The target is the AsnC/Lrp ligand binding domain-containing transcription regulator from an unclassified Methanothrix.

Target sequence: MLLPVGEKYMVIGLTMIKVRPGYERSAYSDLQKRPEVRDVYRLFGEYNFFLVMQAEGKGKFNQILKEIKDEELVIKTGPVMLTKDNDFANVAAAKTEHAVAIG

Starting nanobody, numbered sequentially along the chain: QVQLQESGGGLVQAGGSLRLSCAASGSISGWDAMGWYRQAPGKQRELVAAITSGDGTYYANSVKGRFTISRDNAANTVYLQMNSLKPEDTAVYYCNVLGFGPNRDAQEYWGQGTQVTVSS

The two are predicted to dock like this:
Amino acid sequence: MLLPVGEKYMVIGLTMIKVRPGYERSAYSDLQKRPEVRDVYRLFGEYNFFLVMQAEGKGKFNQILKEIKDEELVIKTGPVMLTKDNDFANVAAAKTEHAVAIG
Amino acid sequence: QVQLQESGGGLVQAGGSLRLSCAASGSISGWDAMGWYRQAPGKQRELVAAITSGDGTYYANSVKGRFTISRDNAANTVYLQMNSLKPEDTAVYYCNVLGFGPNRDAQEYWGQGTQVTVSS
Repeated sequence: MLLPVGEKYMVIGLTMIKVRPGYERSAYSDLQKRPEVRDVYRLFGEYNFFLVMQAEGKGKFNQILKEIKDEELVIKTGPVMLTKDNDFANVAAAKTEHAVAIG
Repeated sequence: QVQLQESGGGLVQAGGSLRLSCAASGSISGWDAMGWYRQAPGKQRELVAAITSGDGTYYANSVKGRFTISRDNAANTVYLQMNSLKPEDTAVYYCNVLGFGPNRDAQEYWGQGTQVTVSS
């Protein structure tokens, strides 16, 4: 394992969201204010935003994802893609120098 | 400063295949994600596939099962294998970064892209 034996480590994950039409500008601003949302990248097509998120540990990461998914103006979310030793949104666990893809 | 160069487009009949390449001037291993986008005339540029530094992948529903994104860190190159092409896939294809990387401003610069034309 490349991660320490402890419960805290940085988890970096990527996902996409679609928001209600007309709310893209306010959603962009609000997402950028979240400390766990490191970057928000604008998209067109199926989704409106690509999010780069990070948090201490899988638990905190999943909590923030749930908060975003449950926002009234968010109408759907895409799959979560992990970038480091974690592949936890849809899979129990993975260990690599680089995270394994998740569907 | 990172520069990305697209290549591999062309004219192909429906059902055919093409492989696009995105060559980077610097290492791609330090970036969170890289994506392939496409833009048809009169439409906005859309993300069709992405690959993370940990080899996680994303595909738009319209291309899932037909397109495969991959990367070669030694060659500093990201690829898009496009199979079972349809006329609806006709567009200029671009690559760019998503998220953290050596030059965060690269997202604001787009190359010329590479034209993919799928005839029926």

Every structure and binding outcome here is predicted by computation, and none is measured.

If you make T52I, S53T and G99D in the starting nanobody, predicted binding goes down. The first two substitutions sit in CDR2 and the third in CDR3. Neither design can be placed reliably on the target, so contacts cannot explain the drop. The starting design remains the reference, the best design so far and the one on which the next variant is built.

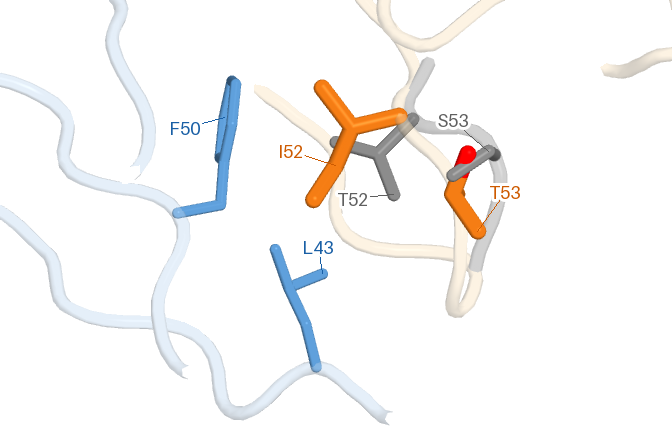
T52I and S53T near target L43 and F50, with the old binder overlaid on the new pose, old side chains in gray, new ones in orange and target residues in blue. The close-ups each come from a single predicted structure, whose polar contacts are dashed; only those that persist from model to model count as bonds in the text.

The predicted effect of G56D, in CDR2, is essentially null. The model now settles on a pose, with the new aspartate forming a salt bridge to target R38. A plausible charge pair need not improve a design, and the reference stays.

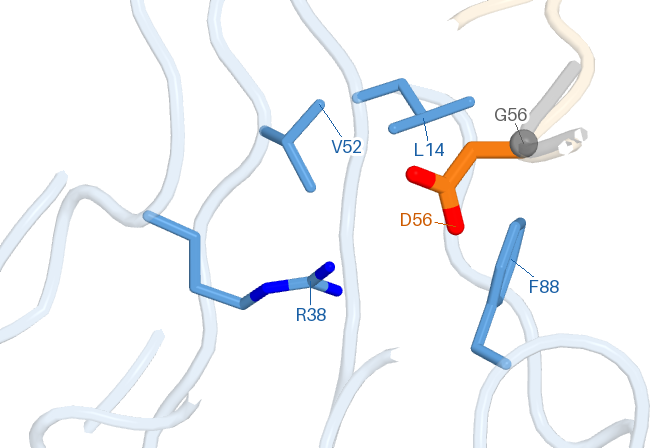
G56D with target L14, R38, V52 and F88, the old binder overlaid on the new pose.

After G56D together with F100L and P102R in CDR3, the binder is predicted to hold the target far more tightly than the reference does. An uncertain placement gives way to a defined one, where D56 rests against target M81 and hydrogen-bonds to the backbone of target L82. L100 only grazes target Y41, as R102 does target D39. Since G56D alone makes no difference, the gain seems to require at least one CDR3 change. This variant becomes the reference.

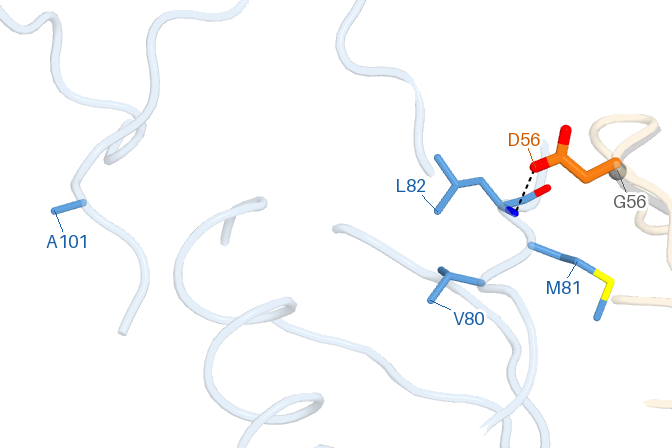
G56D with target V80, M81, L82 and A101.

L98I, in CDR3, is binding-neutral in the prediction. Leucine and isoleucine both lie against target Y41 and F50, suggesting that these rings accept either branching pattern in a hydrophobic side chain of this size. The reference keeps L98.

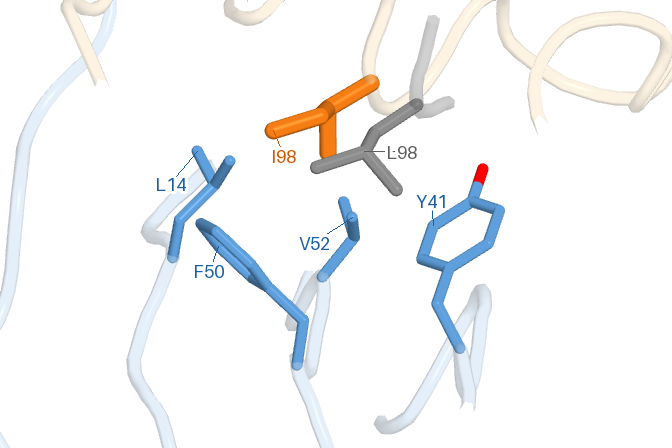
L98I with target L14, Y41, F50 and V52.

Under W31V in CDR1 and T52L in CDR2, predicted affinity falls sharply, and no reliable pose remains. W31 has no consistent target contact in the reference, whereas T52 sits against target M81 and L82 and hydrogen-bonds to the latter's backbone. Losing the threonine hydroxyl is a plausible cause, although W31V may contribute. Neither is kept.

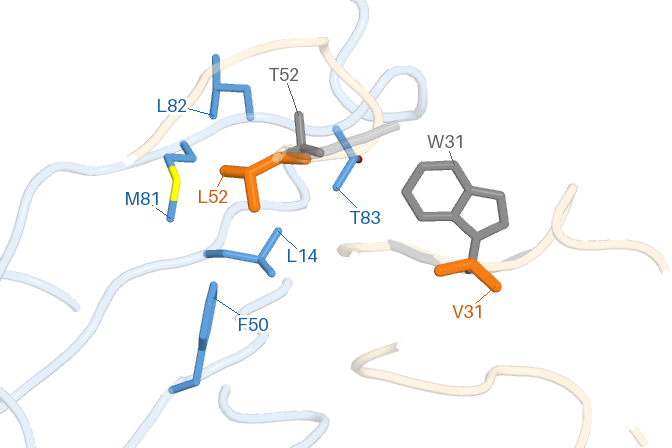
T52L and W31V overlaid on the earlier pose, with target L14, F50, M81, L82 and T83.

If you make A33G in CDR1 with L100F and D105E in CDR3, modelled binding drops steeply and the placement becomes uncertain. In the reference, A33 only brushes target L14, L100 brushes target Y41, and D105 has no steady partner. Such light contacts do not explain so large a loss. The variant is set aside.

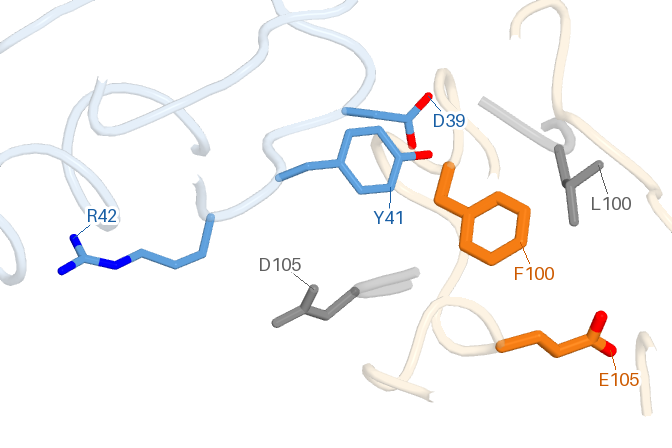
L100F and D105E overlaid on the earlier pose, with target D39, Y41 and R42.

The computed effect of D105P and E108Q, both in CDR3, is strongly favorable. Position 105 still has no steady contact, and position 108 gains only a light touch on target Y41, but the pose shifts. The backbones of binder L100 and G101 now hydrogen-bond to target R38, and L100 meets target V52. Binder D32 gives up both a salt bridge to target R38 and a like-charge approach to target D39, while L98 leaves target F50.

Removing two negative charges, or stiffening the loop with proline, may favor this arrangement, but the two effects cannot be separated. Both substitutions enter the reference.

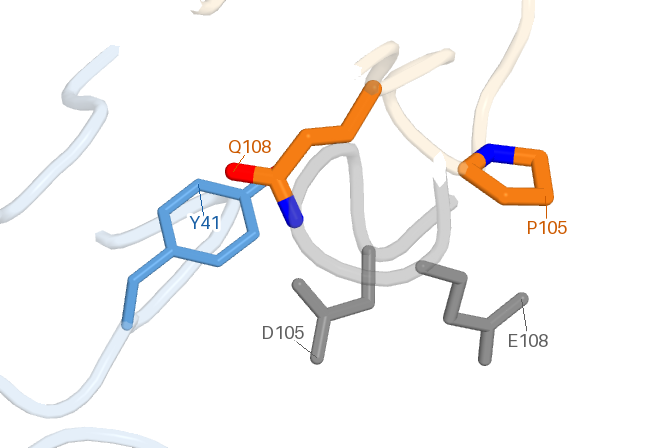
E108Q and D105P with target Y41, the old binder overlaid on the new pose.

After D32S, Y58K and G101P, one in each CDR, the binder is expected to hold on far more loosely than the reference. K58 retains the tyrosine's contacts with target M16, P79 and M81, but loses target Y47 and the hydrogen bond to target E46. S32 presses more closely on target T83, P101 preserves the backbone bond to target R38, and binder R104 loses contact with that arginine. Y58K is a reasonable suspect, though it is not isolated. None is retained.

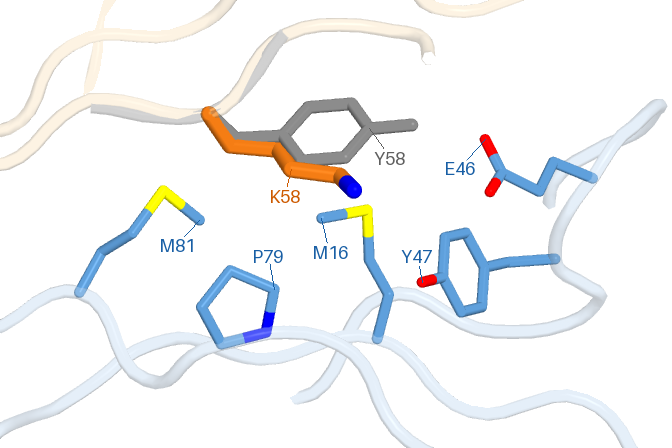
Y58K with target M16, E46, Y47, P79 and M81, the old binder overlaid on the new pose.

Y58V on its own is a predicted loss for binding. Valine still touches target M16, P79 and M81, but no longer reaches target Y47 and has no hydroxyl to offer target E46. Hydrophobic contact alone appears to do only part of the tyrosine's job, so Y58 stays.

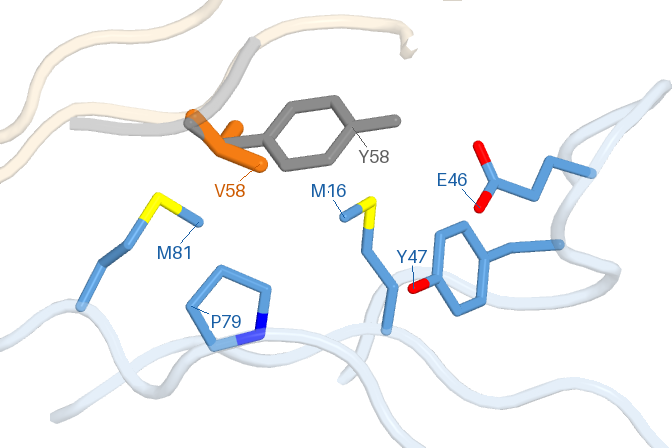
Y58V with target M16, E46, Y47, P79 and M81.

Under L98F, computed affinity goes down. Leucine contacts target Y41, while phenylalanine contacts both that residue and target F50, so the contacts alone do not explain the loss. Given that isoleucine is tolerated in the earlier pose, the ring may be too bulky or rigid here. The reference is unchanged.

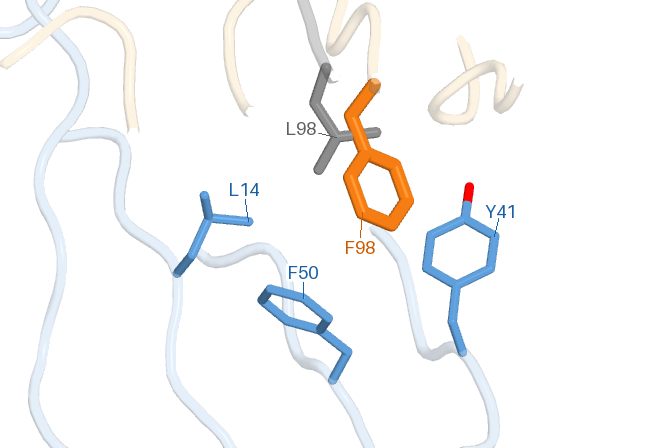
L98F with target L14, Y41 and F50.

If you make T52L, D56S and L100I, predicted binding goes down a long way. The pose shifts, and although L52 adds contacts with target L14 and T83, positions 52 and 56 both lose their hydrogen bonds to the backbone of target L82. Binder S53 also loses its bond to the backbone of target K84. Position 100 trades target V52 and R38 for target I12 and L14. Extra hydrophobic contact probably cannot replace the CDR2 hydrogen bonds, and the variant is dropped.

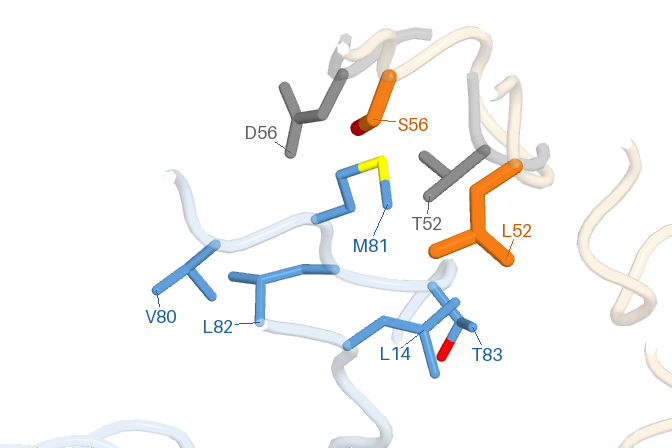
T52L and D56S with target L14, V80, M81, L82 and T83.

The modelled effect of D56W with Y58A is strongly unfavorable, leaving no dependable pose. Tryptophan replaces the small polar group that bonds to the backbone of target L82, and alanine removes the ring that spans target M16, Y47, P79 and M81. Either could unseat CDR2, and neither is carried forward.

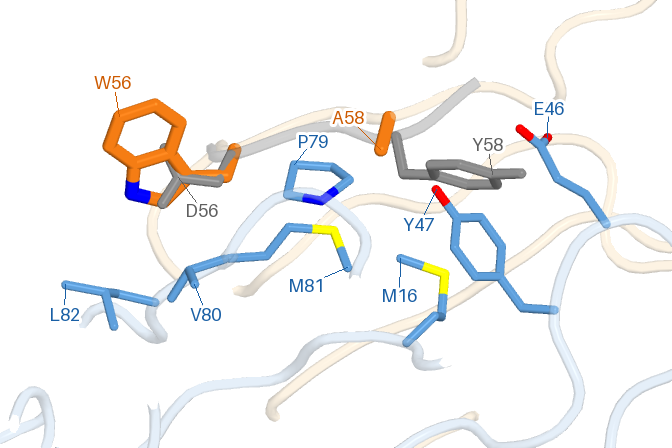
D56W and Y58A overlaid on the earlier pose, with target M16, E46, Y47 and P79 through L82.

After L100Y, the predicted hold on the target is looser than the reference's. The pose shifts, with tyrosine lying against target R38 instead of V52, and binder positions 100 and 101 lose their backbone bonds to that arginine. Binder D32 regains its salt bridge, evidently without making up the difference. The ring may not fit where leucine does, and L100 stays.

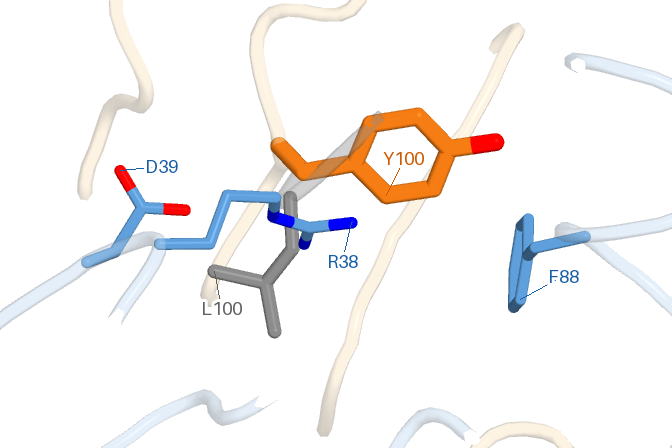
L100Y with target R38, D39 and F88, the old binder overlaid on the new pose.

L100K is a large predicted loss for binding. Lysine gives up target V52 and only skims target R38 and K84, both positive like itself. In the shifted pose, binder positions 100 and 101 lose their backbone bonds to target R38, and Y58 parts from target E46 and Y47. A positive charge seems to suit this hydrophobic spot so poorly that CDR2 is disturbed too. The reference stands.

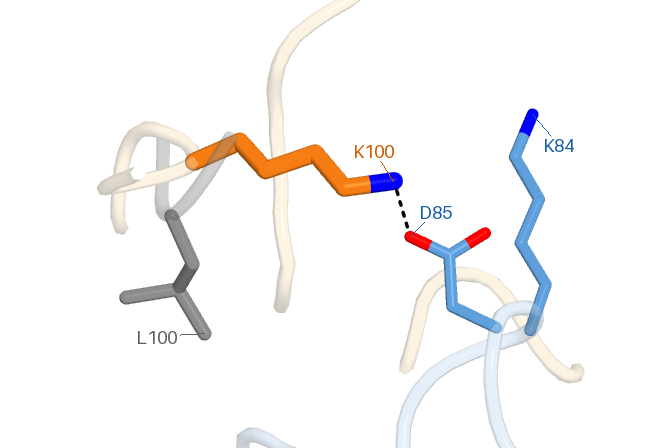
L100K with target K84 and D85, the old binder overlaid on the new pose.

Under G101W, predicted affinity goes up. Glycine offers only a backbone bond to target R38. Tryptophan exchanges this for contacts with target M10, I12, D85 and V91 and a hydrogen bond to target T83. Binder T52 also gains contact with target T83, and L100 with target I12. The indole, a broad nonpolar surface with a hydrogen-bond donor, appears well matched to this mixed patch. W101 joins the reference.

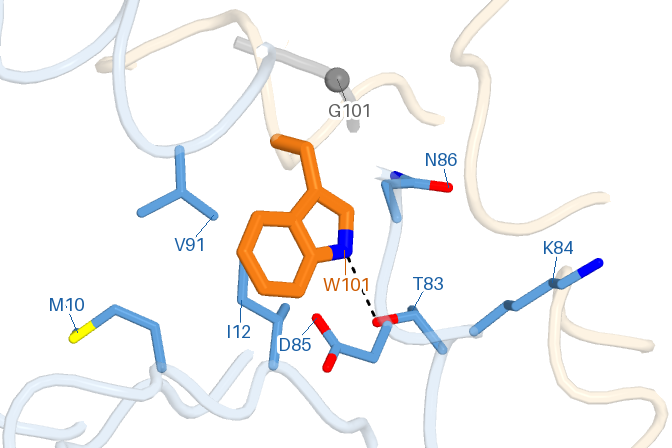
G101W with target M10, I12, T83, K84, D85, N86 and V91.

If you make T57F and Y58I in CDR2 with A106F in CDR3, expected binding falls heavily and the model no longer settles on a pose. In the reference, T57 lightly touches target P79 and M81, and A106 lightly touches target R38, D39 and Y41. Removing Y58 probably hurts, as it does with valine, and the new rings may add crowding. All three are discarded.

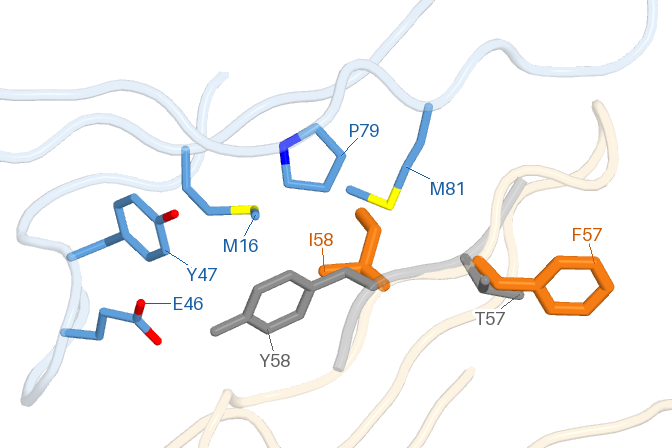
Y58I and T57F overlaid on the earlier pose, with target M16, E46, Y47, P79 and M81.

The combined effect of L100I, W101P and A106S on predicted binding is roughly null. I100 keeps target I12 and V52 and lies against target R38. P101 loses the tryptophan's contacts but makes a backbone bond to target R38, while S106 turns a light touch into hydrogen bonds with target R38 and D39. These polar gains may offset the lost packing. The reference is not replaced.

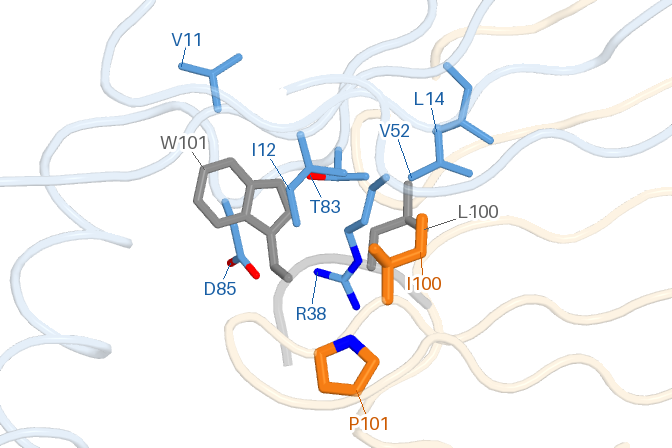
L100I and W101P with target V11, I12, L14, R38, V52, T83 and D85.

The best design overall carries G56D, F100L, G101W, P102R, D105P and E108Q. It is predicted to bind far better than the start, with a confidently modelled interface.

Final sequence: QVQLQESGGGLVQAGGSLRLSCAASGSISGWDAMGWYRQAPGKQRELVAAITSGDDTYYANSVKGRFTISRDNAANTVYLQMNSLKPEDTAVYYCNVLGLWRNRPAQQYWGQGTQVTVSS

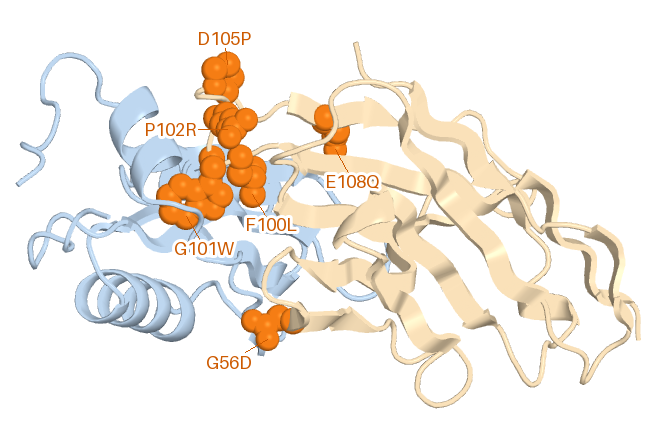
The whole final complex, with the target in pale blue, the binder in pale orange and the side chains that differ from the start as orange spheres.

The predictions favor a binder that anchors CDR2 along target M81 to K84. Small polar side chains, here T52, S53 and D56, hydrogen-bond to the target backbone. Binder position 58 does best with tyrosine, which covers target M16, Y47, P79 and M81 while bonding to target E46. Around these, binder D32 and A33 meet target T83 and L14, and framework Q44, L47 and N61 meet target F44, L43 and E46, respectively.

In CDR3, the predictions favor medium aliphatic side chains at 98, against target Y41, and at 100, against target I12 and V52, with the loop backbone bonding to target R38. That arrangement emerges with P105 and Q108 together, though they hardly touch the target. Tryptophan at 101 covers the patch around target M10, I12 and V91, while proline there does about as well when accompanied by I100 and S106.

The changes to avoid, by these predictions, are aromatic rings at binder positions 98 and 100, lysine at 100, replacing Y58, and combinations that trade CDR2's hydrogen bonds for hydrophobic bulk.